# An antibody Fv against an Ideonella acyl carrier protein

The site on this acyl carrier protein from Ideonella posed a mixed chemical problem. Its helices placed aromatic and aliphatic side chains close to glutamates, while neighboring loops exposed polar backbone. A binder had to cover the greasy surface without leaving charges or hydrogen-bonding groups stranded. All structures and binding effects described here were computed, and none was tested by experiment.

Target sequence: MTPIDSIKALTIDYLVNTAQVPREELANGAVKLSALNIDSLSLVEMLWMVEEQYGVTIGRTEALRDMTLDDMVAALAEQHRQRGQPGLDPLPLPLAS

Starting Fv: VH: QVQLVQSGAEVKKPGSSVKVSCKASGGTIRNLAISWVRQAPGQGLEWMGWINPLHGPINYAQKFQGRVIITADESSNTAYMELNSLKSEDTAVYYCAKGLKIKVGNIPVNIRLALDIWGQGTMVTVSS VL: DIVLTQTPLSLPVSLGDQASISCRSSQSFDELLAEGRLHWYLQKPGQSPKLLIYKASNRASGVPDRFSGSGSGTDFTLKISRVEAEDLGVYFCSQKGDSGEATFGAGTKLELK

Backbone model:
């Protein structure tokens, strides 16, 4: 699974199962984050979770609302790639057990 | 309960290298976010770097870039920190520690810098 | 890169006192993300550090409720509502910065008057 696929799966899992976004609203990755009916605390928690899982650092959340889901995932995956070290492959999800 | 047990104290000469081990029990090392932190005598804590063996990216503190190598071995369930080109100011206790695992909804998340389980420390003394 | 400034560096107390320790970050983050990156530790003499508070305000397992953390942005506070002898030692904050490095504050020594 590519870093883009893994990060996207993680964000969709959070949005559907924790933030209660209907899965059909996420079928098209071109949906803008601002068009999803999520509160800012949920958005920040999702982003923080990706930060901790993928070793990325998220700067400002204000600009993210104008991005599409796919644009956000691609930006996070690119930062992850730039910070990568020789060795282990990108994370498969989930982390547990 | 995860436990982290480190290798014993070492005395080294300047210019040499040290490799400290950190063996996990009660959990699988590949699922842990392991940081290395050192503490010079009478001083505060200094972060050196971290690894998540499953997730890939390894971050080193800029101060140690080029001198530190952090690795993990799944078969022995052990993480390692190797510090090269030792100087007297590298004399310190070296700790390994793991990030706290929580759930966000049903998603397990390692908090890399919320270090909930620490090894006992390994004293490394660098002297002529 | 990031600097964490703890105040005071030494905090003399009597048992039963309330104590307050400050951690200020040199980097301004989005306020909610800054909280997720900040943690507190206690190191007792001769021991490894122990996690007290994670994500600015969440108590770690087994940490008594007399410990509380608060703050946002660049200013964070650890409070002990009623100091006990087992609380003596050095308190550190830690935070991850934008460059992906992590740093610890210099520490605050909580000690008897």
């Amino acid at each position: 699974m590519t870093p883009i696929d893994s990060i996207k799966a993680l964000t969709i899992d959070y949005l559907v199962n924790t933030a209660q976004v209907p899965r059909e609203e996420l079928a098209n990755g071109a949906v803008k984050l601002s068009a999803l009916n999520i509160d800012s605390l949920s958005l920040v928690e999702m982003l923080w979770m990706v930060e901790e899982q993928y070793g990325v650092t998220i700067g400002r959340t204000e600009a993210l609302r104008d991005m599409t889901l796919d644009d956000m995932v691609a930006a996070l995956a690119e930062q992850h790639r730039q910070r990568g070290q020789p060795g282990l492959d990108p994370l498969p999800l989930p982390l547990a057990s | 309960q995860v436990q982290l047990v480190q290798s014993g104290a070492e005395v080294k000469k300047p210019g040499s290298s040290v490799k400290v081990s950190c063996k996990a029990s009660g959990g699988t090392i590949r699922n842990l976010a392991i940081s290395w932190v050192r503490q010079a005598p009478g001083q505060g804590l200094e972060w050196m770097g971290w690894i998540n063996p499953l997730h890939g990216p390894i971050n080193y503190a800029q101060k140690f870039q080029g001198r530190v190598i952090i690795t993990a071995d799944e078969s022995s369930n052990t993480a390692y920190m190797e510090l090269n080109s030792l100087k007297s100011e590298d004399t310190a206790v070296y700790y390994c520690a793991k990030g706290l695992k929580i759930k966000v909804g049903n998603i397990p998340v390692n908090i890399r810098l919320a270090l909930d389980i620490w090894g006992q420390g390994t004293m490394v003394t660098v002297s002529s | 890169d990031i600097v964490l400034t703890q105040t005071p560096l030494s905090l003399p107390v009597s048992l039963g006192d309330q104590a307050s320790i400050s951690c200020r970050s040199s980097q301004s983050f989005d306020e909610l993300l800054a909280e997720g990156r900040l943690h507190w530790y206690l190191q007792k003499p001769g021991q490894s550090p122990k996690l007290l508070i994670y994500k600015a305000s969440n108590r770690a397992s087994g940490v008594p409720d007399r410990f509380s953390g608060s703050g946002s942005g660049t200013d964070f506070t650890l409070k002990i509502s009623r100091v006990e002898a087992e609380d003596l030692g050095v308190y550190f904050c830690s935070q991850k910065g934008d460059s992906g490095e992590a740093t610890f504050g210099a520490g605050t020594k909580l000690e008897l008057k």

Binder residues carry H: for the heavy chain or L: for the light chain, and target residues have no prefix. Numbering is sequential along each chain. Each step was made on the best design so far and compared with it.

## Trp48 and the edges of the site

Step 1 made the replacement L:Lys55Asn in CDR-L2, where the lysine had packed against Trp48. With this change, predicted binding fell sharply. The variant could not be placed reliably on the target, so its contacts were unknown. Asparagine may have been too short and polar to stand in for lysine's hydrocarbon stem beside the indole ring.

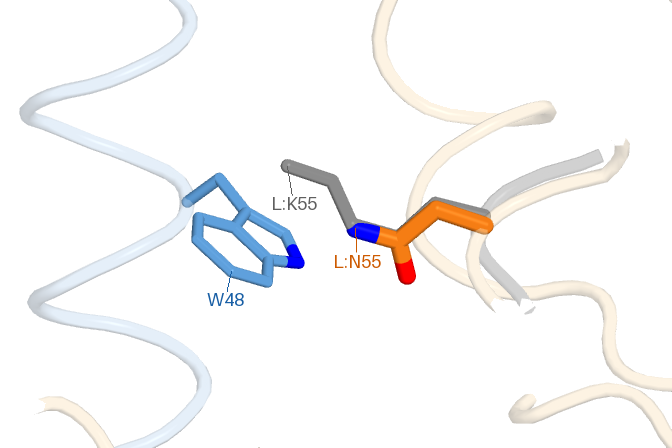
L:Lys55Asn beside Trp48, with the old side chain gray, the new one orange and target residues blue. In every panel, a dashed line is a polar contact in that particular model; the text counts only contacts that most of the models share.

Step 2 combined H:Asn110Tyr in CDR-H3 with L:Gly36Ile in CDR-L1. The asparagine had grazed Glu52 and Gln53, and the glycine backbone had hydrogen-bonded to Trp48. With both in place, the model appeared to underperform the best design so far. The tyrosine only brushed Glu52, and the isoleucine traded the hydrogen bond for packing on Trp48. L:Asp30 lost its packing and backbone bond with Thr61, and L:Leu33 left Trp48. Either replacement could have been responsible.

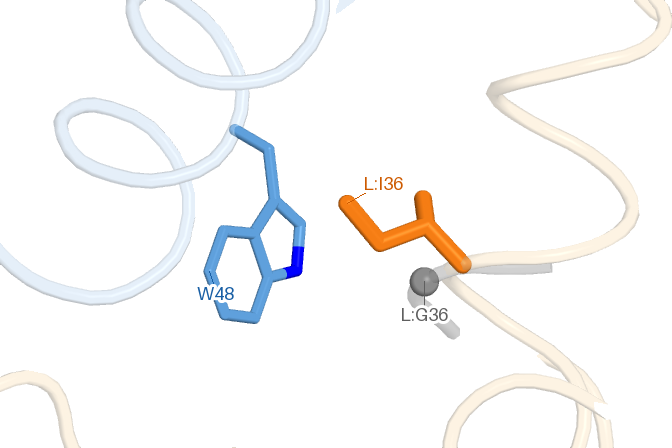
L:Gly36Ile next to Trp48.

Step 3 tried H:Leu54Arg at a CDR-H2 position with no lasting target contact. The variant was no different in predicted binding and was not kept. Arginine found no stable partner either, which probably explains the tolerance, although H:Trp50 lost its packing on Gly55.

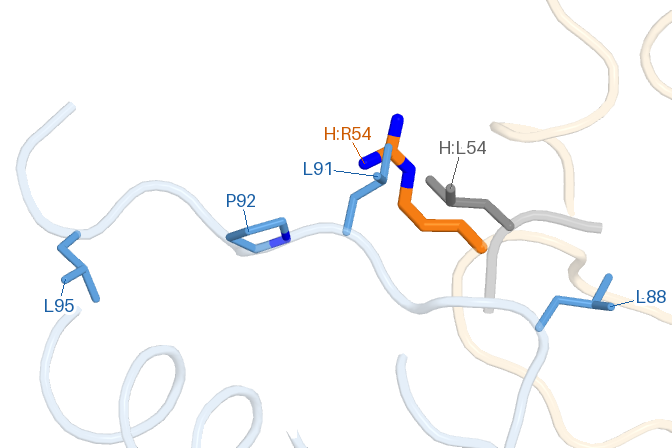
H:Leu54Arg with target residues Leu88, Leu91, Pro92 and Leu95.

## The hydrophobic face

Step 4 made L:Leu33Tyr in CDR-L1, where leucine had rested against Val44, Trp48, Ile58 and Thr61. The computed call was weaker binding. Tyrosine reached Leu47 but gave up Thr61, L:Asp30 came near the like charge of Glu62, and H:Trp50 left Gly55. A new hydrogen bond from H:His55 to Gln53 did not compensate. The larger ring probably fitted this patch less well than leucine.

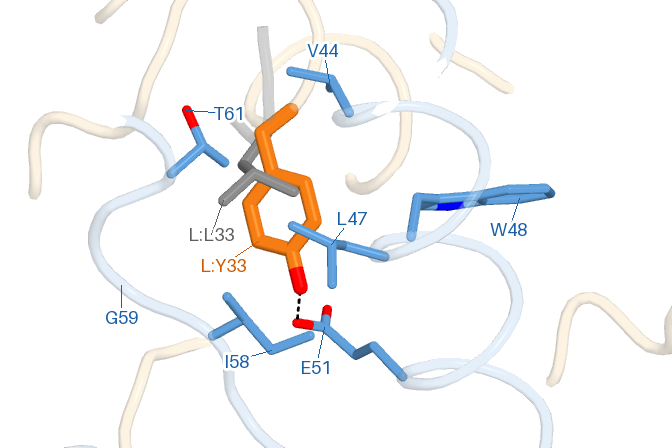
L:Leu33Tyr among Val44, Leu47, Trp48, Ile58 and Thr61.

Step 5 paired H:Trp50Tyr with L:Leu33Ser. The tryptophan, in CDR-H2, had lain against Gly55, and the leucine had covered the patch around Val44 and Trp48. Placed in the best design so far, the pair shifted predicted binding very unfavorably. No dependable complex emerged. Putting a small polar group on a greasy patch was a plausible cause, but the smaller ring at H:50 could also have contributed.

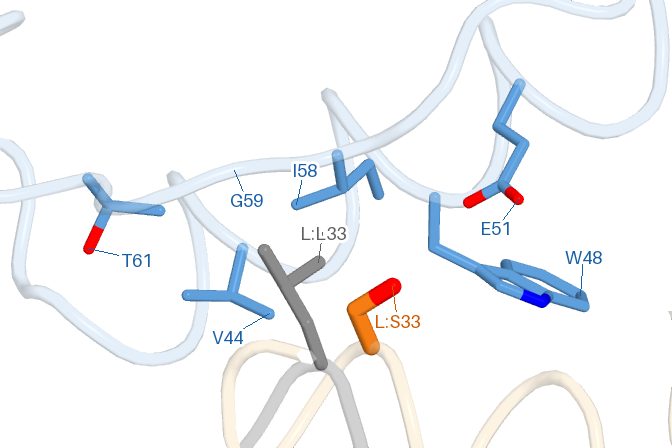
L:Leu33Ser with Val44, Trp48, Ile58 and Thr61.

Step 6 made H:Ile107Met and H:Arg112Lys in CDR-H3. The isoleucine had packed on Leu10, Asp13, Tyr14 and Met49, while the arginine had touched Gly55 and bonded to Glu52 through its own backbone. Together, the replacements lowered predicted affinity. Methionine missed Tyr14. Lysine kept the Glu52 bond and added one to that residue's backbone, but both it and H:Trp50 lost Gly55. Reduced packing at either place may explain the decline.

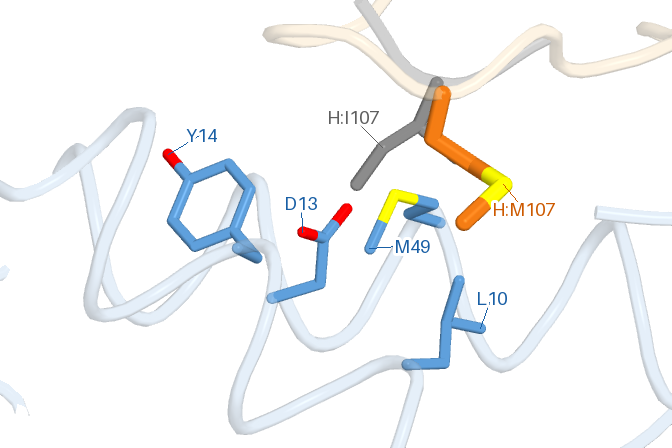
H:Ile107Met with Leu10, Asp13, Tyr14 and Met49.

## Glu51, Glu52 and Gln53

Step 7 made L:Arg37Pro in CDR-L1. The arginine had formed a salt bridge with Glu51 and a hydrogen bond to the Ile58 backbone. Once this change was made, modelled binding went far down, and the binding arrangement became uncertain. Proline offers neither a charge nor a hydrogen-bond donor, and it may also have distorted the loop.

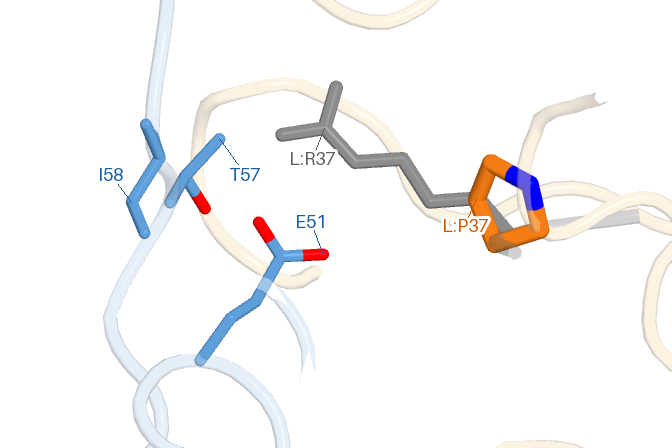
L:Arg37Pro laid onto the earlier design's pose, with Glu51, Thr57 and Ile58.

Step 8 tried H:Pro108Thr, replacing a CDR-H3 proline that had only skimmed Gln53. With threonine in place, the model appeared to match the best design so far, and proline was retained. The new residue's backbone hydrogen-bonded to Gln53. Such a bond may gain little when it merely replaces one to water.

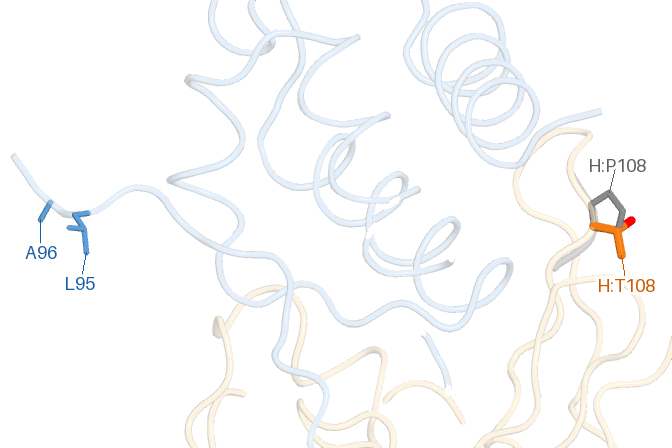
H:Pro108Thr with target residues Leu95 and Ala96.

Step 9 made L:Lys96Asn in CDR-L3. The lysine had packed against Glu51, paired with its charge and bonded to the Val56 backbone. The variant was a weaker predicted binder. Asparagine hydrogen-bonded to Glu52 instead, the binder shifted on the target, and H:His55 gained packing and a hydrogen bond with Gln53. These neutral contacts apparently could not replace the salt bridge.

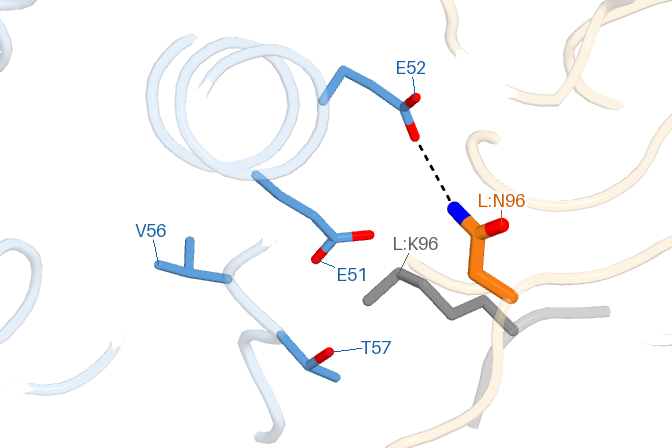
L:Lys96Asn with Glu51, Glu52, Val56 and Thr57.

## The His80 flank and the rim of Trp48

Step 10 combined H:His55Met and H:Ile58Ser in CDR-H2. The histidine had lightly touched Gln53 and His80, and the isoleucine had grazed Arg83. The prediction came out worse. Neither new residue held a contact, and H:Pro57 came away from His80. This edge of the interface seemed to loosen, though the separate effects were unresolved.

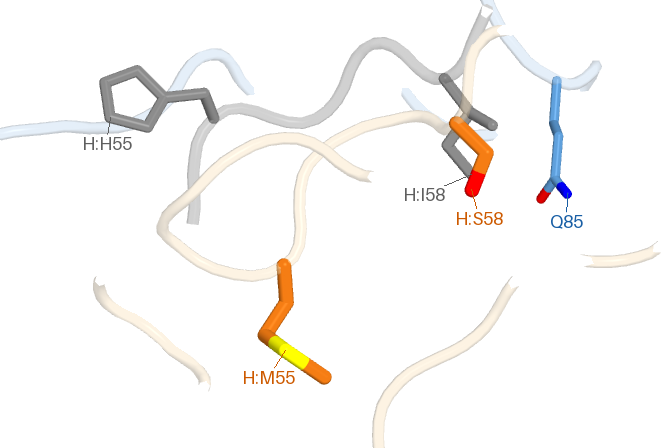
H:His55Met and H:Ile58Ser near Gln85, with the old binder laid onto the new pose.

Step 11 made H:Ile102Trp in CDR-H3, where isoleucine had packed on Trp48. In the best design so far, it moved computed binding unfavorably. Tryptophan still met Trp48 but reached nothing new, while H:His55 gained packing on Gln53 and H:Trp50 lost Gly55. The contacts did not clearly explain the result, since step 3 had lost that same Gly55 contact without penalty.

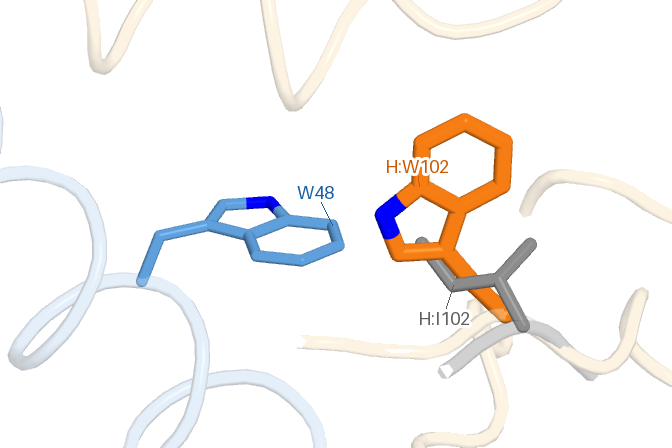
H:Ile102Trp against Trp48.

Step 12 made L:Gly36Leu, at the glycine whose backbone had bonded to Trp48. This replacement raised predicted affinity and was carried forward. Leucine packed on Trp48 in place of the hydrogen bond. L:Leu33 lost Trp48 and Thr61, and L:Asp30 lost its bond to the Thr61 backbone, so the new cover over the indole presumably outweighed those costs. Isoleucine had also packed here in step 2. Its branching close to the backbone may have suited the loop less, or the accompanying H:Asn110Tyr may have masked a benefit.

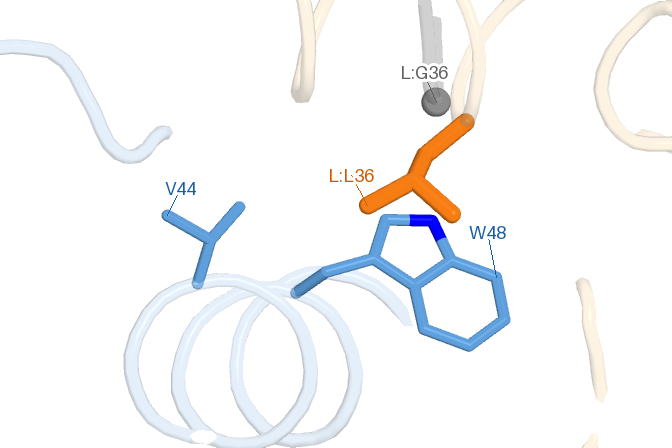
L:Gly36Leu with Val44 and Trp48.

## The loops around Gly55 and Arg83

Step 13 paired H:Leu113Phe in CDR-H3 with L:Ser99Tyr in CDR-L3. The leucine had brushed Glu52, and the serine backbone had hydrogen-bonded to Arg83. With these changes, predicted binding stayed put, and neither was kept. Phenylalanine remained marginal at Glu52, tyrosine lost the bond and only grazed Thr57 and Pro90, and H:Pro57 gained packing on Gly55. Neither ring seemed to find much surface to cover.

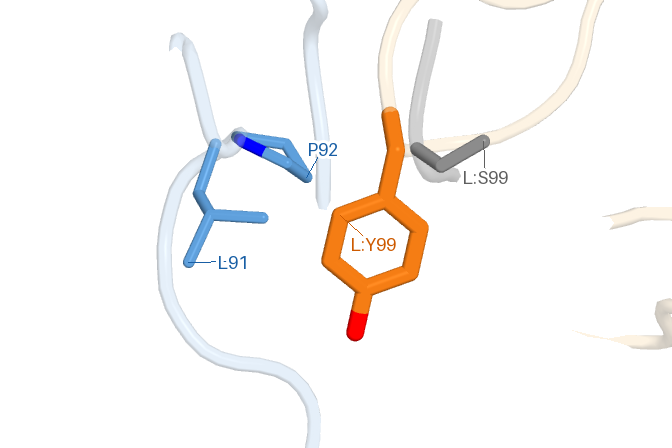
L:Ser99Tyr with target residues Leu91 and Pro92.

Step 14 tried H:His55Tyr. In the best design so far, this histidine packed on Gln53 and Tyr54 and bonded to His80 through its backbone. With tyrosine in place, the model appeared to bind about equally well, so histidine stayed. Tyrosine preserved the packing and hydrogen-bonded to Gln53 rather than His80, while H:Pro57 gained contact with Arg83. Either polar aromatic ring seemed able to serve here.

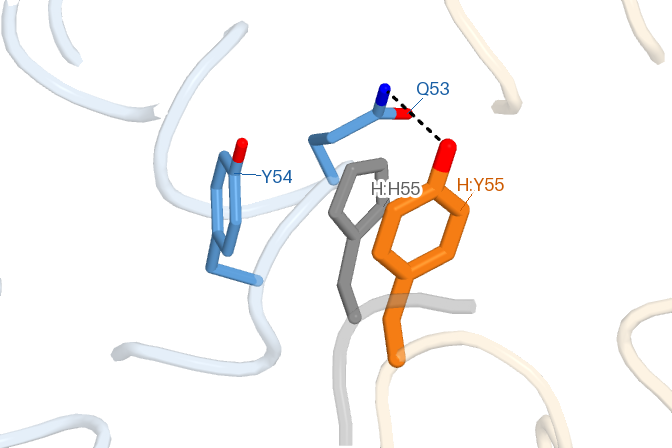
H:His55Tyr against Gln53 and Tyr54.

Step 15 made H:Pro57Ala in CDR-H2, where proline had rested on His80. The variant was a stronger predicted binder and became the best design so far. Alanine packed on Tyr54, H:Trp50 gained Glu52, and new hydrogen bonds joined H:His55 to Tyr54 and H:Asn59 to the Gly55 backbone. Removing the rigid ring probably let the loop settle more closely against the target.

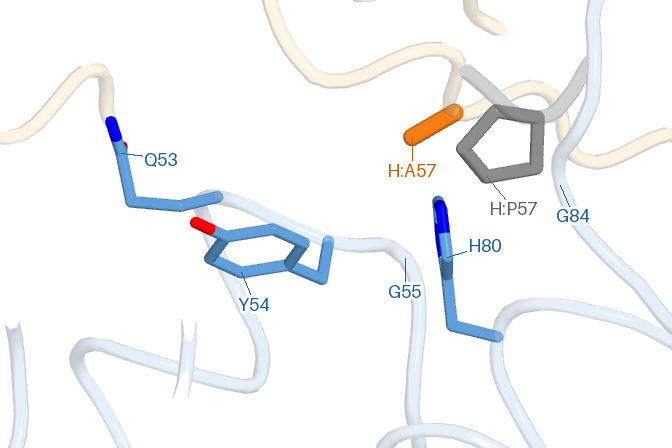
H:Pro57Ala with Gln53, Tyr54, Gly55, His80 and Gly84.

Step 16 made L:Arg37Thr, at the arginine that still linked Glu51 and the Ile58 backbone. The computed verdict was far worse. Threonine made neither interaction and only brushed Trp48. L:Leu33 also lost Ile58, H:Asn59 lost its packing on Gly55, and H:Arg112 lost a bond to the Glu51 backbone. Taken with step 7, this suggested that the position needed arginine's reach and charge, and that proline's backbone constraint was not the whole explanation.

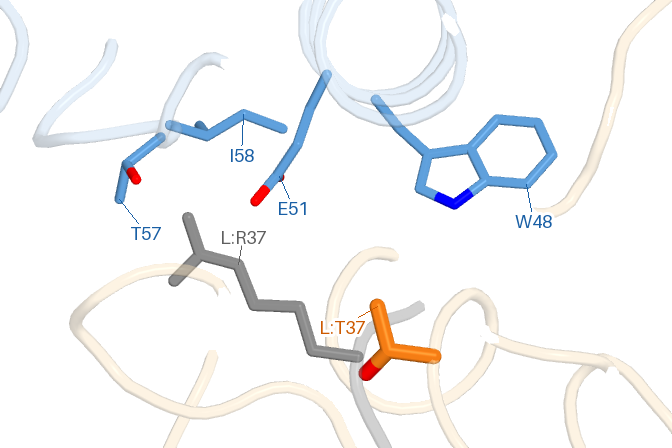
L:Arg37Thr with Trp48, Glu51, Thr57 and Ile58.

Step 17 combined H:Ile58Tyr with L:Gly100Val in CDR-L3. The isoleucine had grazed Arg83 and Gly84, and the glycine had grazed Thr57 and Arg83. Added to the best design so far, the pair shifted predicted binding favorably, and both were kept. Tyrosine packed on Arg83 and Gly84 and formed a backbone-to-backbone hydrogen bond with Gly84, whereas valine only skimmed Thr57. The H:Gly56 backbone gained a bond to Arg83, and the L:Ser99 backbone one to Thr57. The fuller contact along these loops probably helped, but neither replacement was tested alone.

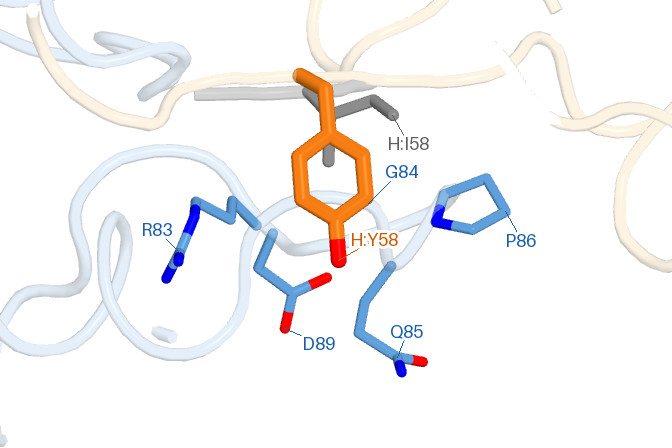
H:Ile58Tyr with Arg83, Gly84, Gln85 and Pro86.

## The resulting design and the target's preferences

The best design overall carried L:Gly36Leu, H:Pro57Ala, H:Ile58Tyr and L:Gly100Val. Its interface was modelled with confidence, and it was predicted to bind far better than the starting Fv.

Final Fv: VH: QVQLVQSGAEVKKPGSSVKVSCKASGGTIRNLAISWVRQAPGQGLEWMGWINPLHGAYNYAQKFQGRVIITADESSNTAYMELNSLKSEDTAVYYCAKGLKIKVGNIPVNIRLALDIWGQGTMVTVSS VL: DIVLTQTPLSLPVSLGDQASISCRSSQSFDELLAELRLHWYLQKPGQSPKLLIYKASNRASGVPDRFSGSGSGTDFTLKISRVEAEDLGVYFCSQKGDSVEATFGAGTKLELK

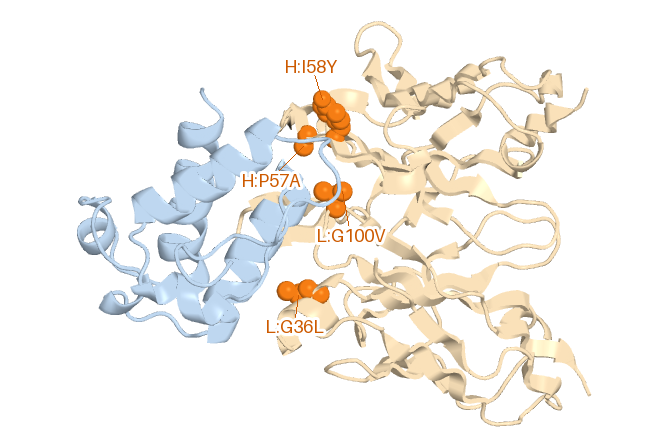
The final complex, with the target pale blue, the binder pale orange and side chains that differ from the start as orange spheres.

The predictions favored aliphatic cover around Trp48, supplied by L:Leu33, L:Leu36, H:Val109, H:Ile111 and the stem of L:Lys55. H:Val104 and H:Ile107 extended that cover over Tyr14 and Met49. Glu51 was best served by long, positively charged side chains at L:Arg37 and L:Lys96, with the arginine also reaching the Ile58 backbone. H:Arg112 paired with Glu52.

In CDR-H2, the models favored alanine over proline at H:57 and accepted either histidine or tyrosine at H:55 against Gln53 and Tyr54. Tyrosine at H:58 fitted along Arg83 and Gly84, though its benefit was seen only together with L:Val100. Changes at the peripheral H:54 and H:108 made little predicted difference.

The predictions argued against larger aromatic rings at L:33 or H:102, against a short polar residue at L:55, and most consistently against removing either positive charge facing Glu51.